Shaping a nanobody against Enterococcus excisionase

The target was excisionase from Enterococcus, possibly a single domain of it: MIKLPNHEIWLNKQGILNRFEGLTKSTLNLWLMEMRQSPEFYQYVINPTQRLVWINLEGFIKFLKWKAHERGF

The starting binder was a nanobody (VHH) of 126 residues: DVQLVESGGGLVQAGGSLRVSCAASGRTSSIFAMGWFRQAPGKEREFVAAILWPSGRTYYADSVKGRFTISRDSAKNTVYLQMNSLKPEDTAVYYCAALATVGNEITISESGFNYWGQGTQVTVSS

Folding the sequences together gives this model.
């Protein structure tokens, strides 16, 4: 039986924090605001309600790479 | 938990159209995706279509692309499957399924669908 066309992993905030050692909640909140305002990254942050957010893991990693590139890393 | 009730199945001639519906109730705030699977006699259940609840992004099996459209009414917690240009090969029991979140992670996959309806029969005559 075939799987869905896209294999996607979505994490809530705690899921992101668990996977990215050293990332603070305040930094994550700031980056999620930045992602929501970006034409490239807004699709990777989904808010089903005011209190729930789901973040596409691959999209978040792409965002981190983009941030590192912008700073010259 | 989540309860799913399908409706709208029936008999239709080849080339015709049919719309099936699935209403969700219970812990619906946990639903991340809803979708449709089908099982023909003597065959394994196969994926048909899915829709992500928050974004509305859709997925289709190749066999139904261009003919079937999945949609949602989030106010009613209901998903629809519009089936056009029906073929006898589409004859099956159509099952509604939901992917409800557990813990901090969601993996979008067939095995991730954890709630299922009882199914509705769609029969396409030649």
């Amino acid at each position: 039986m075939i799987k869905l066309p896209n294999h996607e992993i979505w994490l809530n905030k705690q899921g992101i924090l668990n996977r990215f050692e050293g990332l603070t909640k305040s930094t994550l909140n700031l980056w999620l605001m930045e992602m929501r305002q970006s034409p490239e990254f807004y699709q990777y942050v989904i808010n089903p309600t005011q209190r729930l957010v789901w973040i596409n893991l691959e999209g978040f990693i792409k965002f981190l790479k983009w941030k590192a590139h912008e700073r010259g890393f | 938990d989540v309860q799913l009730v399908e409706s709208g199945g029936g008999l239709v001639q080849a080339g015709g159209s049919l719309r099936v519906s699935c209403a969700a109730s219970g812990r619906t705030s946990s639903i991340f995706a809803m979708g449709w699977f089908r099982q023909a006699p003597g065959k394994e259940r196969e994926f048909v279509a899915a829709i992500l609840w928050p974004s509305g992004r859709t997925y289709y099996a190749d066999s139904v692309k261009g003919r079937f459209t999945i949609s949602r009414d989030s106010a009613k917690n209901t998903v629809y499957l519009q089936m056009n240009s029906l073929k006898p090969e589409d004859t099956a029991v159509y099952y509604c399924a939901a992917l409800a979140t557990v813990g901090n992670e969601i993996t979008i996959s067939e095995s991730g669908f954890n709630y299922w309806g009882q199914g509705t029969q769609v029969t396409v005559s030649s």

Residues are numbered sequentially along each chain, not by an antibody scheme. All structures and binding outcomes here were computed, with no measured affinities behind them.

The site centered on the target strand from E8 to L11. The binder's CDR3 lay along it, with N104, I106 and I108 making backbone hydrogen bonds to target N12, W10 and E8, respectively. Target W10 and W54 offered an aromatic surface to F32 of CDR1, while target I46 and P48 met CDR2. Salt bridges joined binder R57 to target E8 and binder E105 to target R19.

Each mutant was built on and compared with the working design, meaning the best design so far. Its swaps were carried forward only if it improved on that design.

1. The first swap, N114K, replaced a CDR3 asparagine that had no lasting contact with the target. Predicted binding was essentially unchanged. The lysine found no partner either, although binder A61 now touched target I2. The added charge probably sat too far from the site to matter.

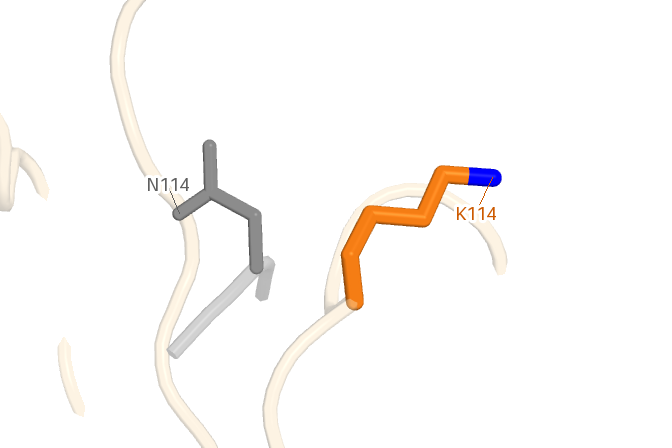
N114K is shown with the old side chain in gray and the new in orange; target residues, blue in the close-ups, were too distant to draw here. Each close-up shows one of several predicted models, with close polar atoms joined by dashes; a bond that most other predictions lack is treated as absent in the text.

2. S29D and E105M came together. Binder S29, in CDR1, had no regular partner, whereas E105 lay against target I9 and L11 and paired with R19. The mutant was computed to be about neutral. D29 stayed free, and M105 kept the packing but lost the salt bridge. This suggested that a long, flexible, nonpolar side chain could stand in for the charged one.

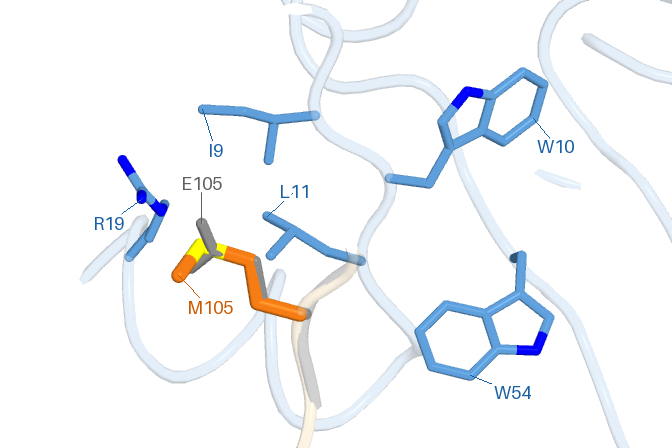
E105M is shown with target I9, W10, L11, R19 and W54.

3. This mutant combined S29T, Y59W and I106Y. Binder S29 was off the interface, Y59 touched target P5 and hydrogen-bonded to E8, and I106 rested on target W54 while pairing with the W10 backbone. The swaps were predicted to diminish binding sharply. The binder could no longer be placed reliably, so there were no contacts to show which swap was responsible.

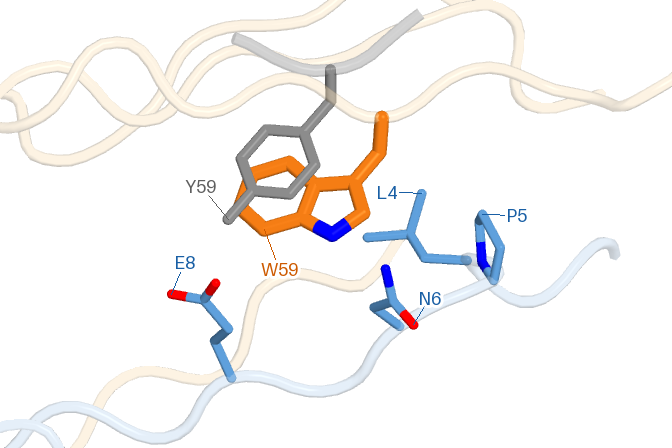
Y59W is shown with target L4, P5, N6 and E8.

4. F32Y added a hydroxyl to the CDR1 ring that sat against target W10 and W54. It was expected to hurt badly, and no trustworthy bound arrangement emerged. Because the swap came alone, the loss could be assigned to position 32. The ring probably occupied a snug, nonpolar space with neither room nor a hydrogen-bond partner for a hydroxyl.

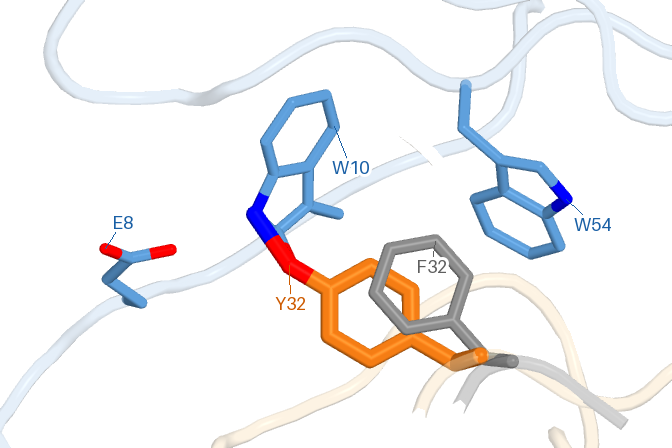
F32Y is shown with target E8, W10 and W54.

5. V102S and I108L both fell in CDR3. V102 had no stable contact, while I108 touched target L4, E8 and W10. The pair was computed to be favorable and entered the working design. S102 remained free. L108 kept L4, E8 and the backbone bond to E8 but left W10, and binder T107 gained contact with target H7. Moving the side-chain branch away from the backbone may have let this stretch settle better, though replacing an unengaged valine with a polar serine could also have contributed.

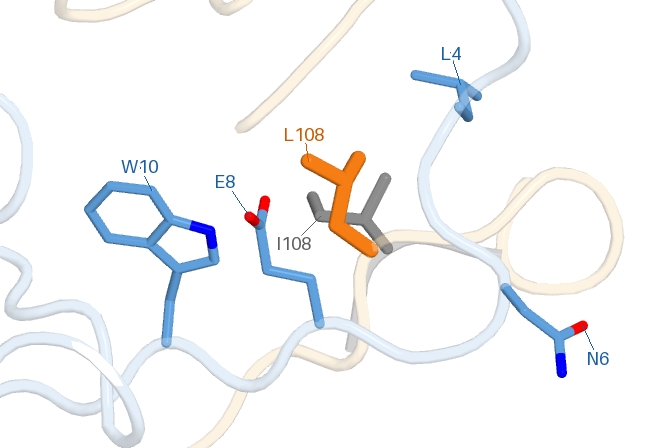
I108L is shown with target L4, N6, E8 and W10.

6. A100L, T101M and T107V were made together in CDR3. In the working design, A100 had no steady partner, T101 only grazed target W54, and T107 lay on target H7. This mutant was predicted to boost binding, and all three swaps were kept. M101 packed against target P48 and W54, V107 stayed on H7, and L100 remained unengaged. Binder F32 gained contact with target I46 as binder S55 lost its hold there. Methionine's longer reach into a nonpolar patch was a plausible cause, but its effect was not isolated.

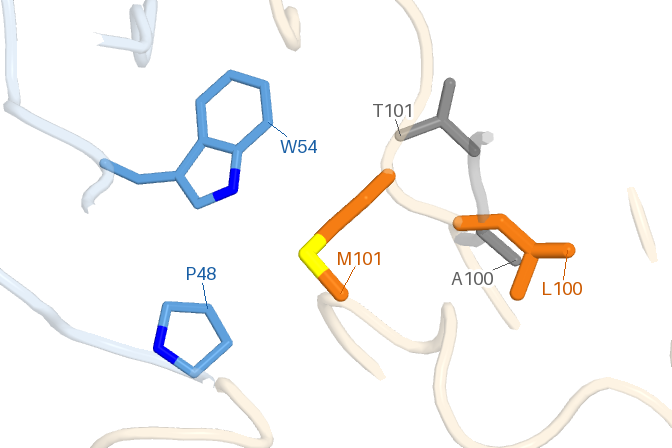
T101M and A100L are shown with target P48 and W54, with the old binder laid onto the new pose.

7. F32I was paired with S55G. Binder F32 now contacted target W10, I46 and W54, while S55 of CDR2 merely brushed I46. The result was computed to be strongly unfavorable, with no dependable model of the complex. Isoleucine is nonpolar but lacks a flat ring, so shape may have mattered at position 32, as F32Y had suggested. Glycine could also have loosened CDR2.

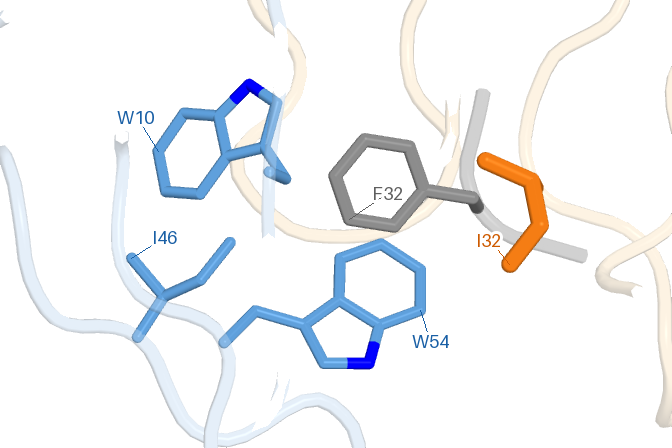
F32I is shown with target W10, I46 and W54.

8. N104P and S109T flanked the paired stretch of CDR3. N104 hydrogen-bonded to target N12, including backbone to backbone, and lay against N12 and Q14. S109 only skimmed target L4 and H7. Together the swaps were expected to hurt severely, and the binder's position became uncertain. Proline lacks both a backbone NH and asparagine's side-chain amide, and it restricts loop shape. That made N104P the likelier cause, although S109T could not be cleared.

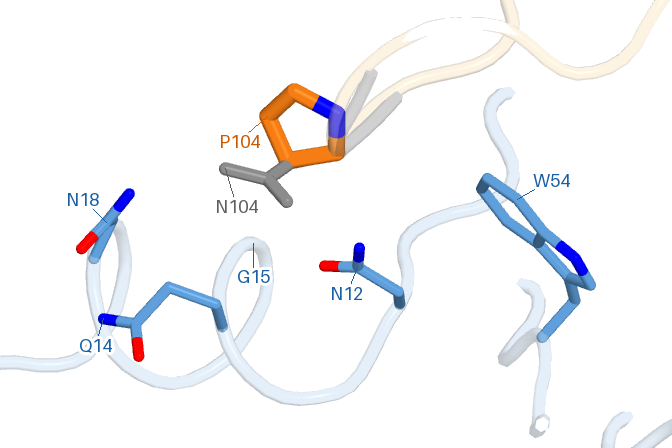
N104P is shown with target N12, Q14, G15, N18 and W54.

9. E105Y put an aromatic ring in place of the glutamate that covered target I9 and L11 and paired with R19. The swap was predicted to diminish binding greatly. Y105 still touched I9 and L11, the salt bridge was gone, and binder S55 regained target I46. Lost charge alone seemed a poor explanation, since methionine had been tolerated here. The broad, rigid ring more likely fitted less well than a flexible chain.

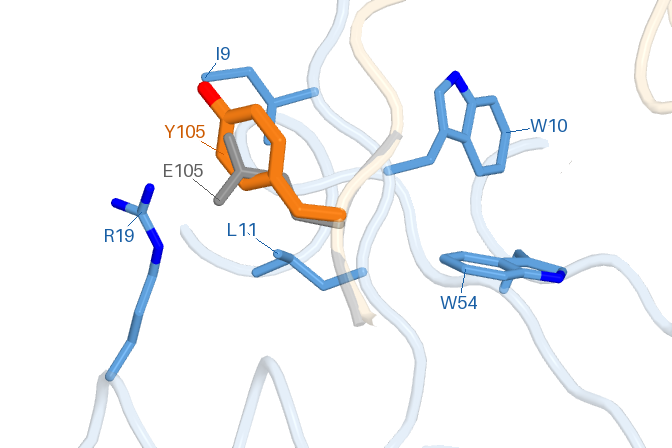
E105Y is shown with target I9, W10, L11, R19 and W54.

10. S102L came with E105N. Binder S102 made only glancing contact with target W54, and E105 held target I9, L11 and R19. This combination was computed to be highly unfavorable and gave no reliable complex. Asparagine, shorter and uncharged, may have sacrificed both the packing and the salt bridge. A larger nonpolar residue at 102 may also have disturbed the loop.

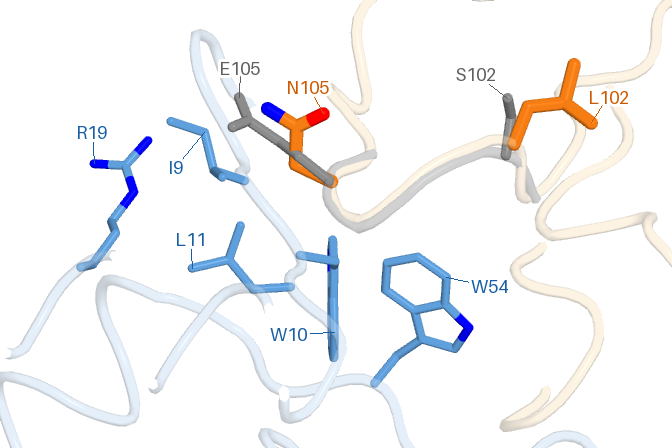
E105N and S102L are shown with target I9, W10, L11, R19 and W54.

11. R57H, M101V and I106W changed three contacting residues. R57 paired with target E8, M101 spanned target P48 and W54, and I106 touched W54 while bonding to the target W10 backbone. The mutant was expected neither to help nor to hurt, and was set aside. H57 lost the salt bridge, and V101 reached only W54. W106 kept the old contacts and added packing against target W10 and L11. Elsewhere, binder P54 gained target W54, and binder F32 left target I46. The larger surface at 106 may have offset the losses.

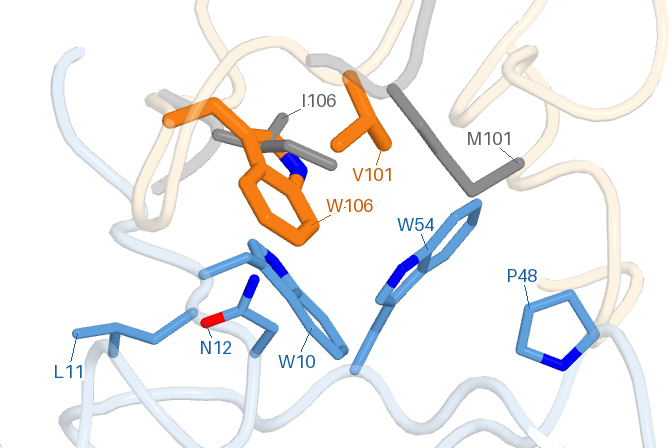
I106W and M101V are shown with target W10, L11, N12, P48 and W54.

12. G103F placed a large side chain on a CDR3 glycine that lay at the edge of contact with target N12 and W54. On its own, it was predicted to diminish binding steeply, leaving no credible placement for the binder. Glycine permits tight spacing and backbone angles that other residues resist, and the loop may have needed one or both to bring N104 to the target.

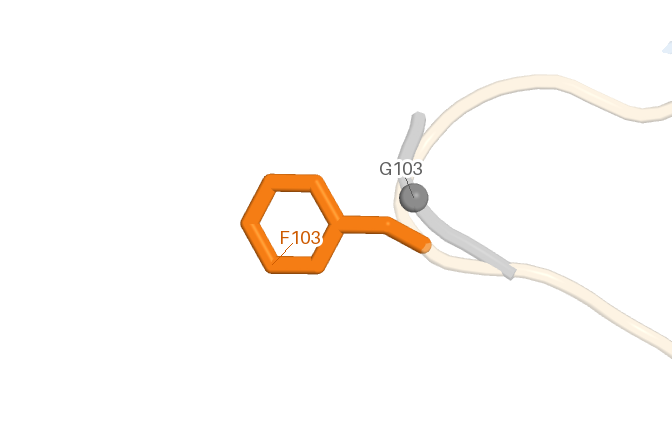
G103F is shown with no target residue near enough to be drawn.

13. R57S and Y59W altered two CDR2 residues that engaged target E8, the first by a salt bridge and the second by a hydrogen bond and packing. The computed effect on binding was about neutral. S57 had no lasting contact, W59 lay against target L4 and P5, and binder L52 picked up target I46. New nonpolar packing may have compensated for the lost polar bonds. Tolerance of Y59W here also shifted suspicion in mutant 3 toward I106Y or the combination of swaps, although bulk alone could not be blamed, since tryptophan had fitted at 106.

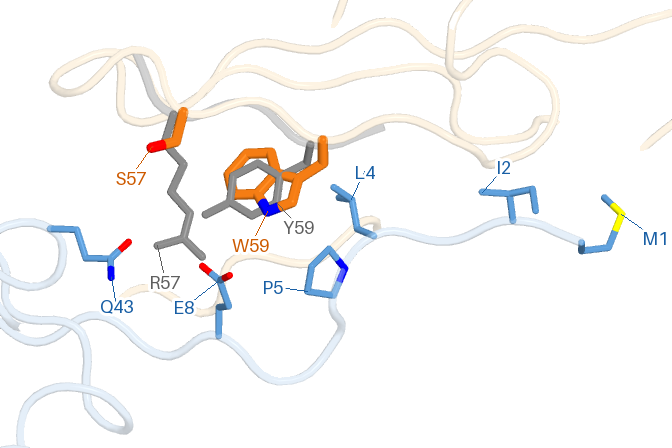
Y59W and R57S are shown with target M1, I2, L4, P5, E8 and Q43.

14. This mutant carried R57L, M101L and G103T. R57 had paired with target E8, M101 had covered target P48 and W54, and G103 had scarcely reached target N12 and W54. The set was expected to hurt greatly, and its contacts could not be modelled with confidence. Other replacements at 57 and 101 had been tolerated, so losing the glycine was the leading, though unproven, explanation.

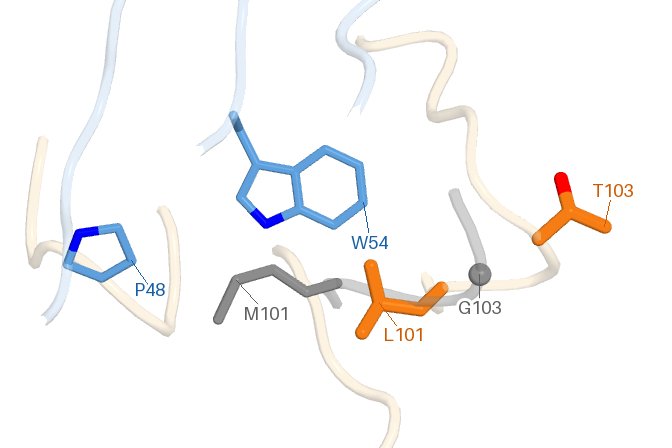
M101L and G103T are shown with target P48 and W54.

15. F32E, G103A and S109N were combined. Binder F32 sat among target W10, I46 and W54, while G103 lightly touched target N12 and W54, and S109 did the same at L4 and H7. The swaps were computed to be very unfavorable, with no convincing bound structure. A carboxylate would be costly to bury in that nonpolar patch, and even a methyl group at 103 might have strained the loop. The effects could not be separated.

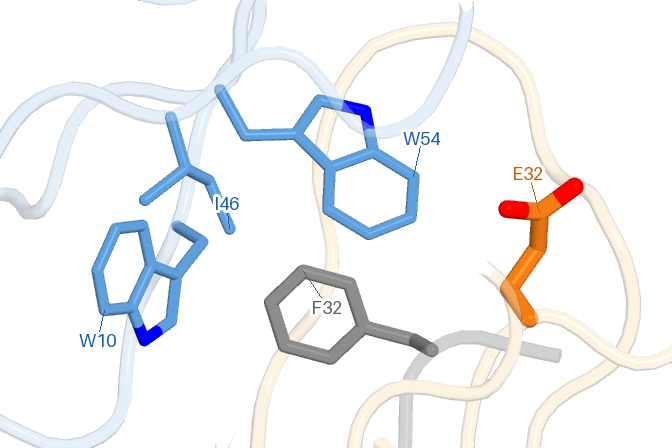
F32E is shown with target W10, I46 and W54.

16. P54A replaced the CDR2 proline that rested on target I46 and P48. The swap was predicted to boost binding and joined the working design. A54 retained only P48, so its contacts did not explain the gain. Releasing proline's backbone constraint may have let CDR2 sit more comfortably.

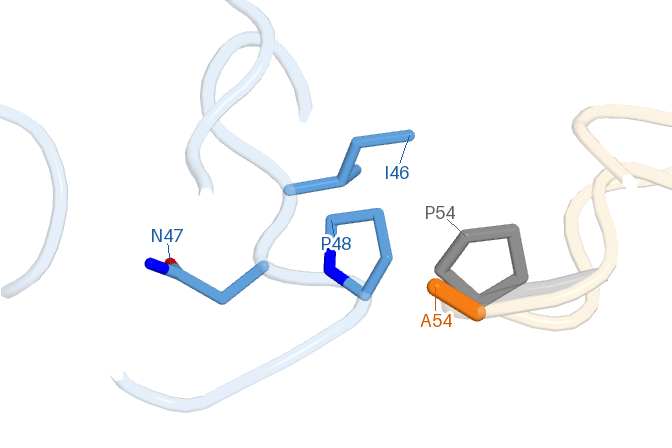
P54A is shown with target I46, N47 and P48.

Mutant 16 was the best design overall, carrying P54A, A100L, T101M, V102S, T107V and I108L. It was predicted to bind far better than the starting nanobody, although its interface was modelled with only moderate confidence.

Its sequence was: DVQLVESGGGLVQAGGSLRVSCAASGRTSSIFAMGWFRQAPGKEREFVAAILWASGRTYYADSVKGRFTISRDSAKNTVYLQMNSLKPEDTAVYYCAALLMSGNEIVLSESGFNYWGQGTQVTVSS

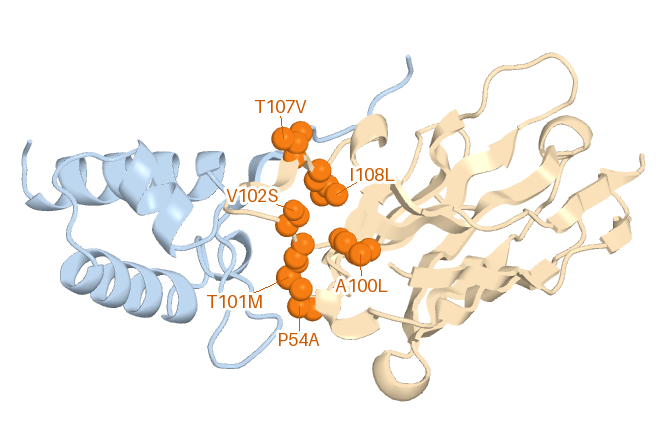
The whole final complex is shown with the target in pale blue, the binder in pale orange, and the side chains that differ from the start as orange spheres.

Taken together, the predictions favored a binder whose CDR3 paired with the backbone of target N12, W10 and E8 through positions 104, 106 and 108. The preferred loop had glycine at 103, asparagine at 104, and a long, flexible glutamate or methionine at 105 over target I9 and L11. Isoleucine at 106, valine at 107 and leucine at 108 supplied nonpolar packing, and tryptophan was tolerated at 106 alongside other swaps.

Over the target patch formed by W10, I46, P48 and W54, the predictions favored phenylalanine at binder position 32 and alanine over proline at 54. Methionine at 101 also suited this patch, though like V107 and L108 it arrived as part of a group. The salt bridges from binder R57 and E105 appeared replaceable when packing was kept or added. The predictions argued most directly against tyrosine at 32 or 105 and phenylalanine at 103. Combined swaps also cautioned against other replacements of F32 or G103, proline at 104, asparagine at 105 and tyrosine at 106.